A minibinder against an Actinomycetes HxlR-type helix-turn-helix protein

The starting design was a 65-residue minibinder with two helices, both lying against a largely helical surface of an HTH hxlR-type domain-containing protein from Actinomycetes.

Target: MGLVRDVLARVGDKWTVLVITTLGDGPLRFTALHERIAGVSQRMLSQTLRSLTRDGLITRTAYAEVPPRVEYELTPLGRSLSDTVTHVVRWVQAHQIEIVHNREVFDGAGSAAP

Starting binder: MSEKEKQLFATIIEMMIVLAKIVLALKAGDKEAYATNLRIFDELTKRAWELLREVEKEEAEAANQ

Predicted complex (target, then binder):
């Protein structure tokens, strides 16, 4: 169950996925990320960016300007994850009807009632 | 596999599908789909964590027998 807990922690962190996919097009400042990811609070975005930095999925670069310009960018590992998410999204798009059908069969054949 | 494990697996699959819909809605600027699927994802996440705790409890009890 340790593996399932780890998977759920990753899949259940929607802000991580949205940050990773939003950075897919290049580096962005905090304010640009906050504007593009509707519904995320500044606190949650900050926590998400810290977590992604800790995991080595993004880097934070501060440029010596007045005021300092700070950007976030995918690392090679983060880009690999972004590409993986893209493949999953495309797979869902291509197979959504079959997934719905298979789920209906599963629910009819042996689903546990709550 | 226990019934709670089956339910957990099904819930995780639903979360992946809904997460993909959230990503697509954000890219498309579809605010209604984005908000709807965010709400569904939050509900599924709560259910998945509840199911995981139940499965872990069942496994701990089985290991002590």
């Amino acid at each position: 169950m340790g593996l399932v807990r780890d998977v759920l922690a990753r899949v259940g962190d929607k802000w991580t996925v949205l940050v990773i996919t939003t950075l897919g097009d290049g580096p962005l400042r905090f304010t640009a990320l906050h504007e593009r990811i509707a519904g995320v609070s500044q606190r949650m975005l900050s926590q998400t960016l810290r977590s992604l930095t800790r995991d080595g999925l993004i880097t934070r670069t501060a440029y010596a300007e007045v005021p300092p310009r700070v950007e976030y960018e995918l690392t090679p590992l983060g880009r690999s994850l972004s590409d993986t998410v893209t493949h999953v999204v495309r797979w869902v798009q291509a197979h959504q009807i079959e997934i719905v059908h298979n789920r209906e069969v599963f629910d009819g054949a042996g689903s546990a009632a709550p | 596999m226990s019934e709670k494990e089956k339910q957990l697996f099904a819930t995780i699959i639903e979360m992946m599908i809904v997460l993909a819909k959230i990503v697509l809605a954000l890219k498309a600027g579809d605010k209604e789909a984005y908000a709807t699927n965010l709400r569904i994802f939050d509900e599924l996440t709560k259910r998945a964590w509840e199911l995981l705790r139940e499965v872990e409890k069942e496994e701990a009890e089985a290991a002590n027998q």

The binder's first helix laid nonpolar side chains across target Leu8, Val11, Val17, Leu18, Val89 and Val92. Its second helix ran from target Ala38, met by binder Tyr34, to target Met1, and formed salt bridges with target Lys14 and Arg5. All structures and binding effects here came from computation rather than measurement. Each design carried mutations in the binder and was compared with the reference, the best design up to that point, initially the starting one.

E3Q/L8Q/I17L was predicted to be tolerated. Binder position 3 had no steady contact either way, and the new Gln8 rested against target Val4. In the first helix, binder Leu17 kept target Val92 but lost Ile99, while binder Glu5 and Val55 slipped off target Met1. These losses were apparently affordable or offset, and the reference stayed.

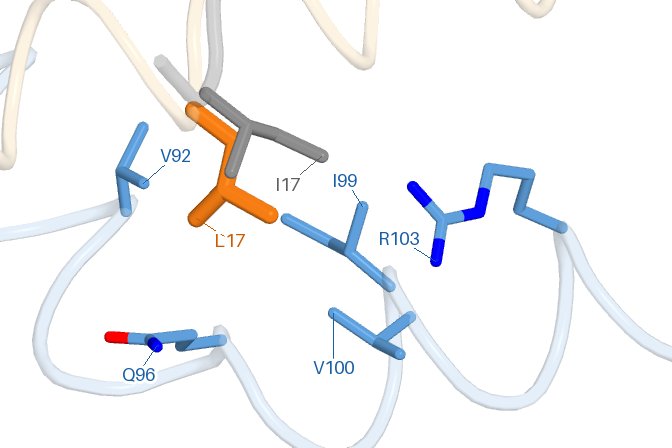
I17L near target Val92 and Ile99, with the old side chain gray, the new one orange and target residues blue. The close-ups each come from a single predicted structure, whose polar contacts are dashed; the text counts only contacts that most of the models share.

E14D/A48G was predicted to be neutral and was not adopted. Binder Glu14 had only grazed target Arg103, whereas the shorter Asp formed a salt bridge with it, and binder Leu38 gained contact with target Trp15. In the second helix, however, Gly48 lacked the methyl group that had rested on target Leu8. Gains and losses may have cancelled.

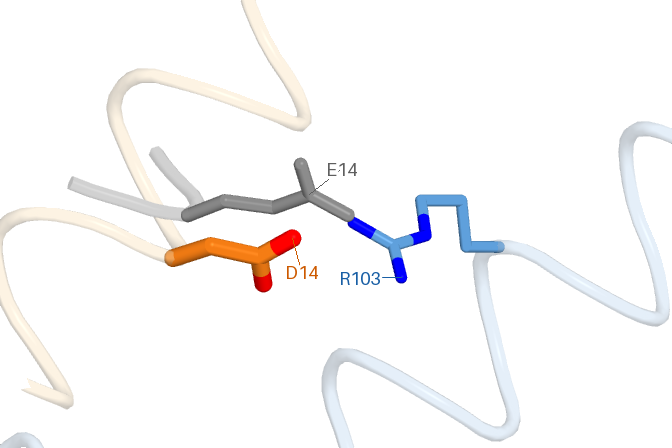
E14D beside target Arg103.

E14Y/M16V was expected neither to help nor to hurt. Binder Tyr14 merely brushed target Arg103, as Glu had, and binder Val16 remained as loosely associated with target Val11 and Val88 as Met had been. With little altered at the interface, the reference stood.

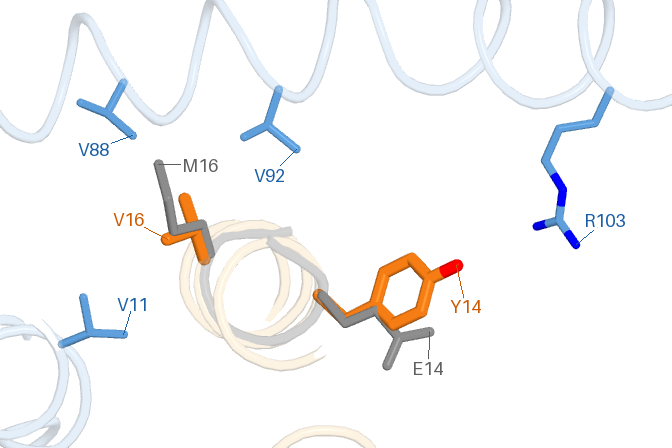
M16V and E14Y with target Val11, Val88, Val92 and Arg103.

E5M/E14D/M16I was predicted to be advantageous. Binder Met5 kept the contact with target Met1, Asp14 again paired with target Arg103, and Leu38 again reached target Trp15. Binder Ile16 settled against target Val11, which Met and Val had only skimmed. Its branched side chain, one carbon larger than Val, may have fitted that nonpolar spot better, though no mutation could be credited separately. This design became the reference.

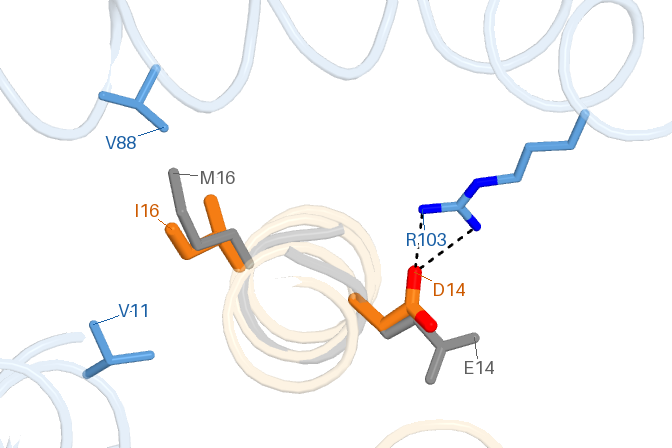
M16I and E14D with target Val11, Val88 and Arg103.

L19F/Y34V/W49D was expected to hurt greatly and was discarded. Binder Phe19 shifted from target Lys14 toward Leu18, keeping Val17. Binder Val34 still touched target Ala38 but lost both Leu18 and the hydrogen bond to the Ala38 backbone. Binder Trp49 had covered target Arg5, Leu8 and Ala9, whereas Asp held none of them. Removing two large aromatics from the second helix probably outweighed small gains elsewhere.

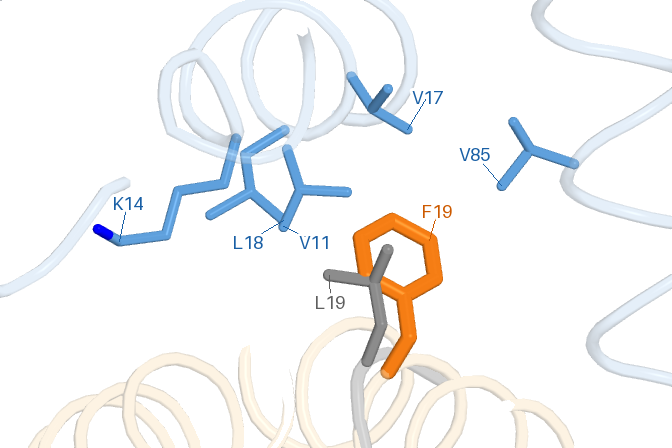
L19F among target Val11, Lys14, Val17 and Leu18.

M15Q/Y34R/W49V was predicted to be severely damaging, and the reference was kept. No reliable bound arrangement emerged, so only the old contacts offered clues. Binder Met15 and Trp49 had both leaned on target Leu8, and Tyr34 on target Leu18 and Ala38. Polar Gln, charged Arg and small Val were plausibly poor substitutes on those nonpolar surfaces.

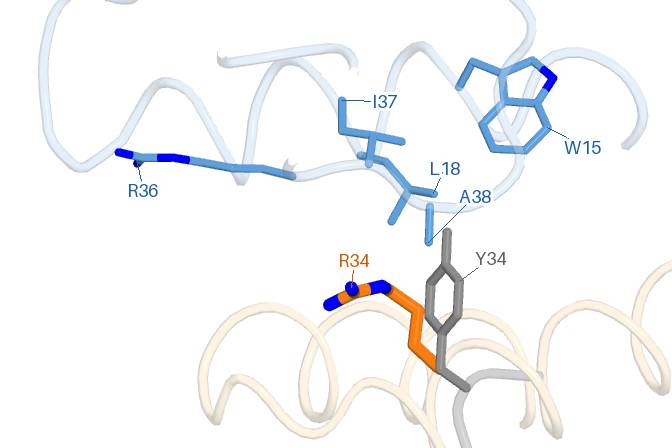
Y34R near target Trp15, Leu18 and Ala38.

L8I/Y34F was predicted to be deleterious and was dropped. Binder Phe34 preserved the packing against target Leu18 and Ala38, but without a hydroxyl it lost the backbone hydrogen bond. That suggested Tyr offered more than a ring. The comparison was imperfect, because binder Ile8 also loosened its contact with target Val4, and binder Leu52 lost target Leu8.

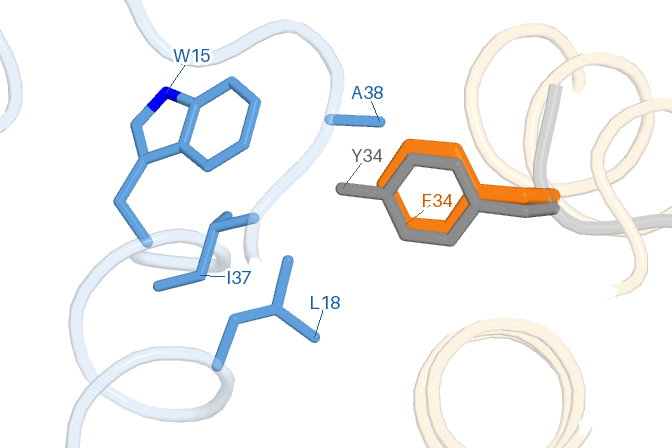
Y34F beside target Leu18, Ile37 and Ala38.

For K21N/L26F/K46A, the predicted effect was neutral. Binder Asn21 hydrogen-bonded to target Gln96, where Lys had simply rested. Binder Phe26 spread over target Leu18, Thr21, Arg36 and Ile37, a region Leu had hardly reached, but binder Val23 lost target Thr21. Binder position 46 stayed out of contact. The ring may partly have displaced existing packing, and the reference was unchanged.

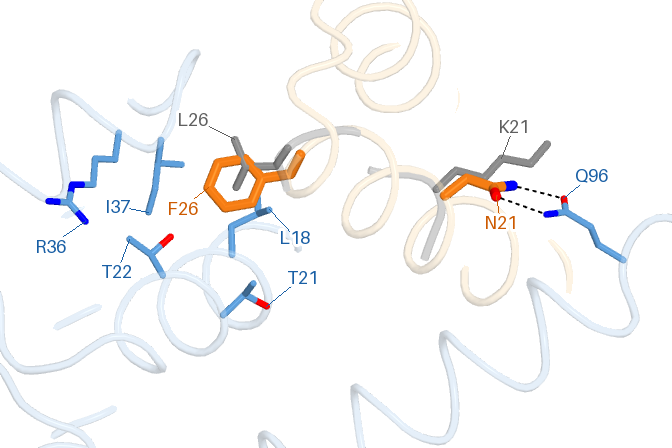
L26F and K21N with target Leu18, Thr21, Arg36, Ile37 and Gln96.

D14S/M15Q/A48D was expected to hurt and was set aside. Binder Ser14 gave up the salt bridge to target Arg103, and Gln15 kept target Val11 but lost Leu8. Binder Asp48 still touched target Leu8, placing a carboxylate against a hydrocarbon side chain. Any of these could have contributed, since charges and amides pay a price for shedding water beside nonpolar groups.

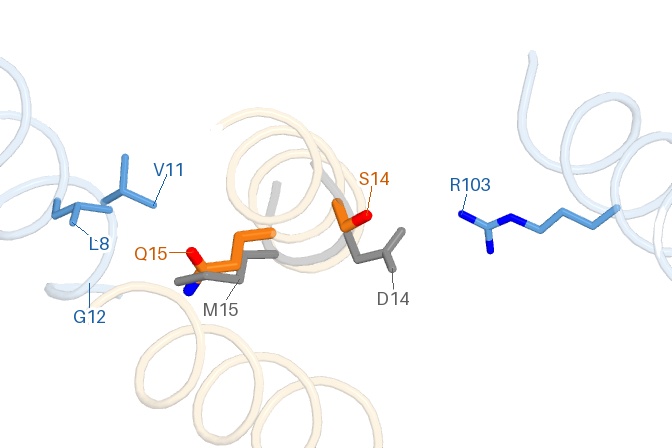
M15Q and D14S with target Leu8, Val11 and Arg103.

I13E/K21N was predicted to be beneficial. Binder Ile13 had made no steady contact, but Glu reached target Arg103, joining binder Asp14 around a guanidinium group that can engage more than one carboxylate. Binder Asn21 again hydrogen-bonded to target Gln96. Its earlier appearance in a neutral design hinted that Glu13 mattered, although different companion mutations left that uncertain. Both were carried forward in the new reference.

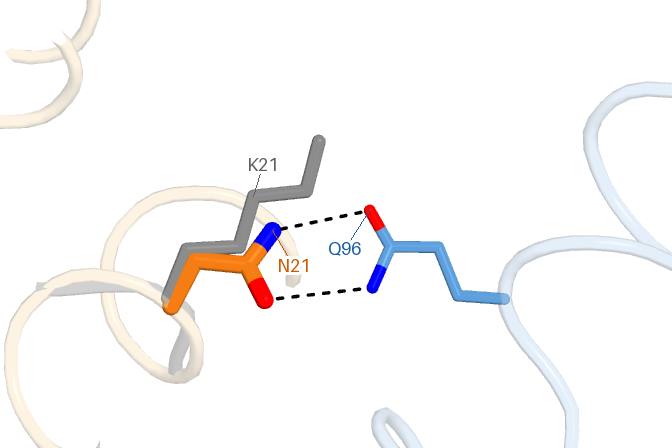
K21N beside target Gln96.

L8N/E13K/V23I was predicted to be damaging. Binder Lys13 lost the salt bridge and put a positive charge near target Arg103, the likeliest cause. Binder Ile23 touched target Thr21 and Val89 just as Val had, and Asn8 remained marginal at target Val4. Extra packing by the first helix on target Val4 and Leu8 did not compensate, so the reference held.

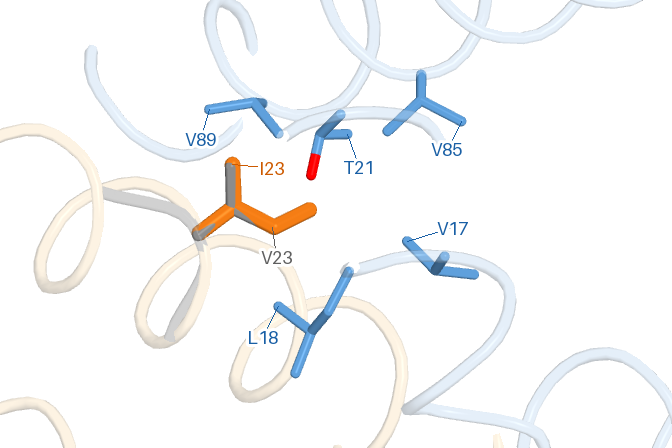
V23I among target Val17, Leu18, Thr21 and Val89.

D14P/A48V was expected to hurt badly and was rejected. Binder Pro14 lost the bridge to target Arg103 and, lacking a backbone amide hydrogen, probably disturbed the first helix. Neighboring Met15 did lose target Val11. Binder Val48 stayed on target Leu8, but binder Leu52 came off it, perhaps crowded out by the larger side chain.

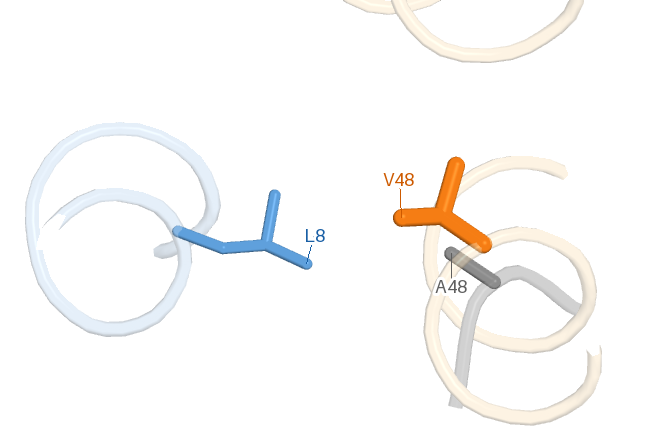
A48V against target Leu8.

I17Y/L19K/L26W was predicted to be strongly deleterious and was not kept. Binder Lys19 hydrogen-bonded to the backbone of target Val11 and Asp13, and Trp26 gained packing around target Leu18, Thr21 and Thr22 plus a hydrogen bond to the Arg36 backbone. However, binder Tyr17 lost target Ile99, Asp14 lost target Arg103, and Val23 lost target Thr21. The new bonds may not have repaid those losses and the burial of Lys beside target Val17.

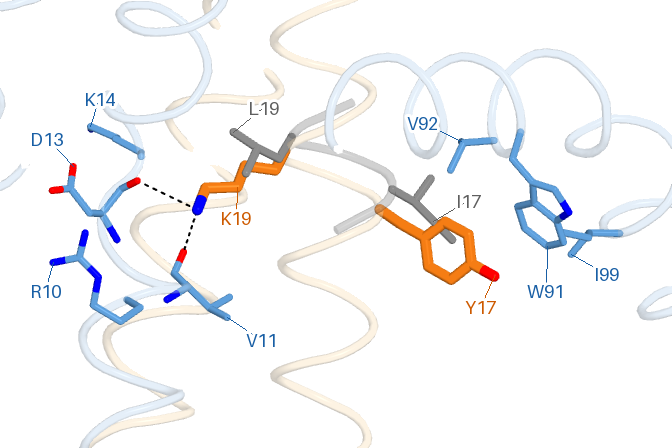
L19K and I17Y with target Val11, Asp13, Lys14, Val92 and Ile99.

A20L/L52G/E59Q was predicted to be highly damaging, leaving the reference in place. Its position on the target could not be modelled with confidence. Binder Ala20 had nestled against target Val89 and Val92, where Leu may have been too large. Gly52 removed a side chain that had covered target Arg5 and Leu8, and Gly also tends to weaken helices. Binder Glu59 had touched target Met1.

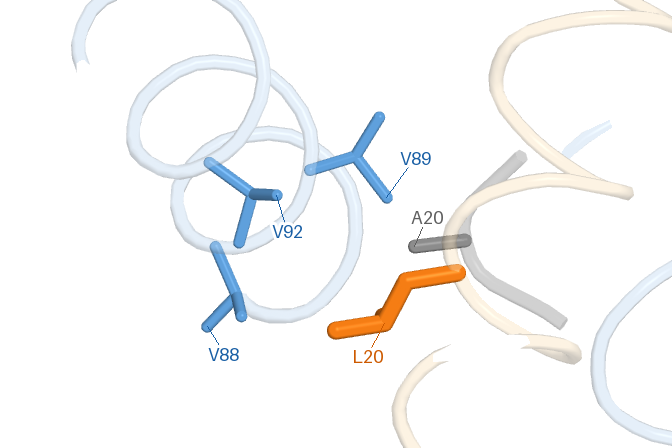
A20L near target Val88, Val89 and Val92.

E13D/D14G/Y34K was expected to hurt severely and was discarded. Again no dependable complex emerged. The mutations shortened one binder partner of target Arg103, removed the other, and replaced the ring on target Leu18 and Ala38 with a flexible, charged chain. Two separate attachment points were probably weakened at once.

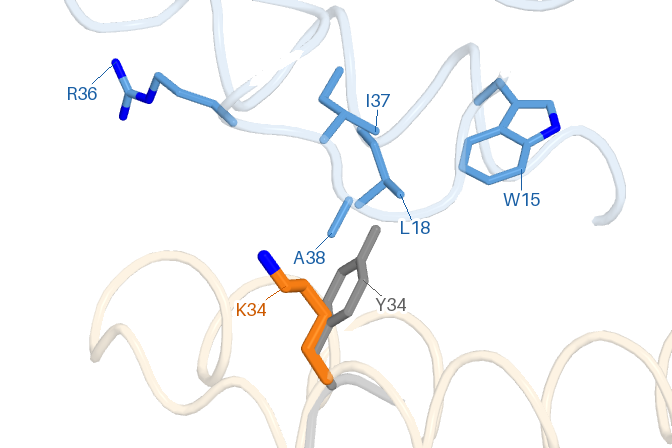
Y34K near target Trp15, Leu18 and Ala38.

For M15H/A20Y/L38P, the prediction was strongly deleterious, and the reference remained. The binding geometry was too uncertain to read. Binder His15 brought polarity to the site on target Leu8 and Val11, and Tyr20 brought bulk to the one on target Val89 and Val92. Pro38 replaced the Leu lying on target Lys14 and Trp15 and could have distorted the second helix.

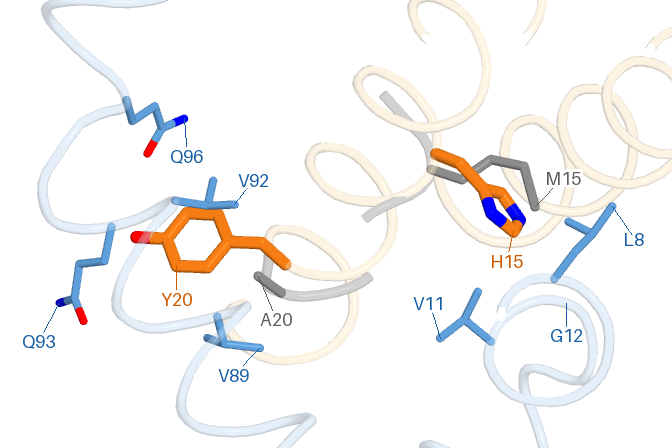
A20Y and M15H with target Leu8, Val11, Val89 and Val92.

L26V/F41V was predicted to be damaging and was not adopted. Binder Val26 kept only a glancing contact with target Leu18. Binder Phe41 had lain across target Gly12 and Lys14, whereas Val reached only Lys14. Glycine leaves room for a flat ring to approach the backbone, and Val was probably too short to fill it.

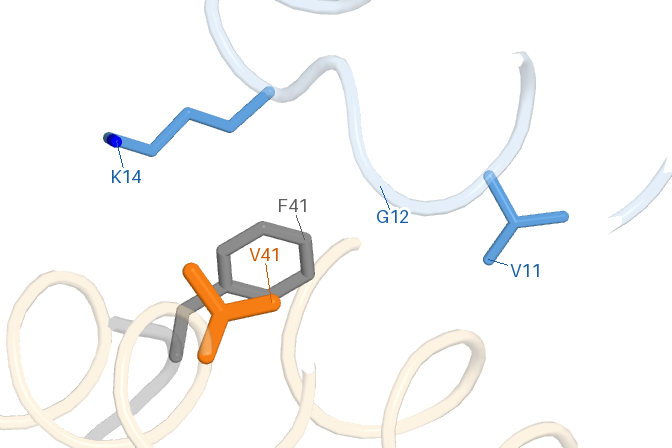
F41V beside target Val11, Gly12 and Lys14.

N21S/Y34W/L52N was expected to hurt considerably and was dropped. With no trustworthy placement, the cause remained open. Binder Ser21 may have fallen short of target Gln96, Trp34 lacked the hydroxyl suited to the target Ala38 backbone, and Asn52 put a polar group where Leu had met target Leu8.

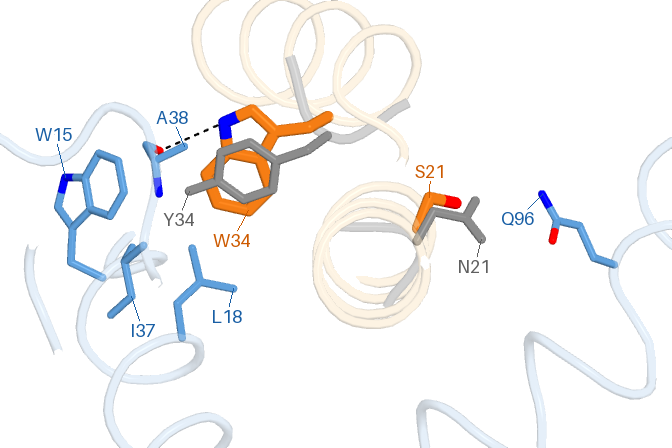
Y34W and N21S with target Leu18, Ala38 and Gln96.

I17V/L19V was predicted to be deleterious, so the reference stood. Binder Val17 kept target Val92 but lost Ile99, while binder Val19 still touched target Lys14 and Val17. Since Leu at binder position 17 had also lost target Ile99 in a tolerated design, that loss was an incomplete explanation. Smaller side chains, and the lower helix propensity of Val, may have contributed.

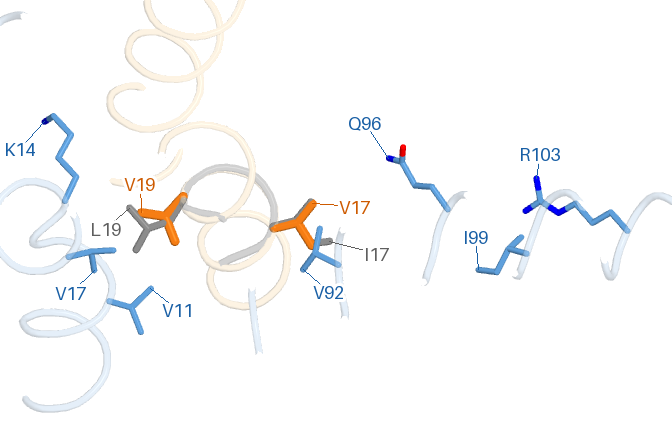
I17V and L19V with target Lys14, Val17, Val92 and Ile99.

The best design overall carried E5M/I13E/E14D/M16I/K21N. It was predicted to be far better than the start, with a confidently modelled interface.

Final binder: MSEKMKQLFATIEDMIIVLANIVLALKAGDKEAYATNLRIFDELTKRAWELLREVEKEEAEAANQ

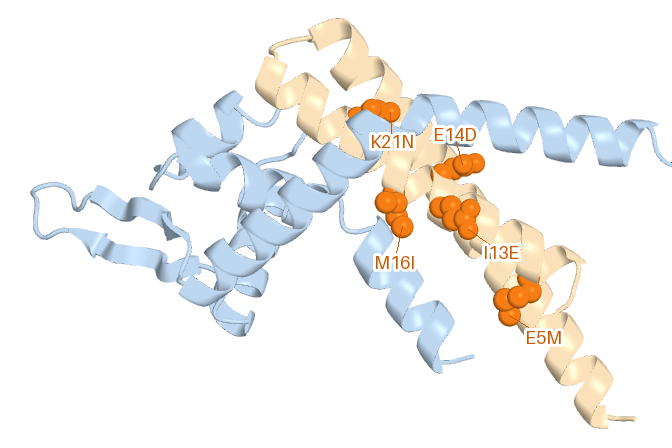
The final complex, with the target pale blue, the binder pale orange and side chains that differ from the start as orange spheres.

The predictions favored a nonpolar core with well-placed polar partners around it, although mutations always came in groups, so each preference was an inference. On the binder's first helix, that meant Met15 and Ile16 at target Val11, Leu19 at target Val17, a small Ala20 at target Val89 and Val92, and Ile or Leu at position 17. On the second, it meant Phe41 over target Gly12, Leu38 at target Lys14 and Trp15, and Trp49 and Leu52 around a small residue 48 at target Leu8. Binder Tyr34 supplied both a ring and a hydrogen bond to the target Ala38 backbone, and every design replacing it fared worse.

The favored polar pattern paired binder Glu13 and Asp14 with target Arg103, and binder Asn21 with target Gln96. The salt bridges from binder Asp42 to target Lys14 and binder Glu56 to target Arg5 were retained but never tested. The predictions argued against positive charge near target Arg103, polar groups on the nonpolar core, bulk at binder position 20, shrinking the aromatics and proline within either helix.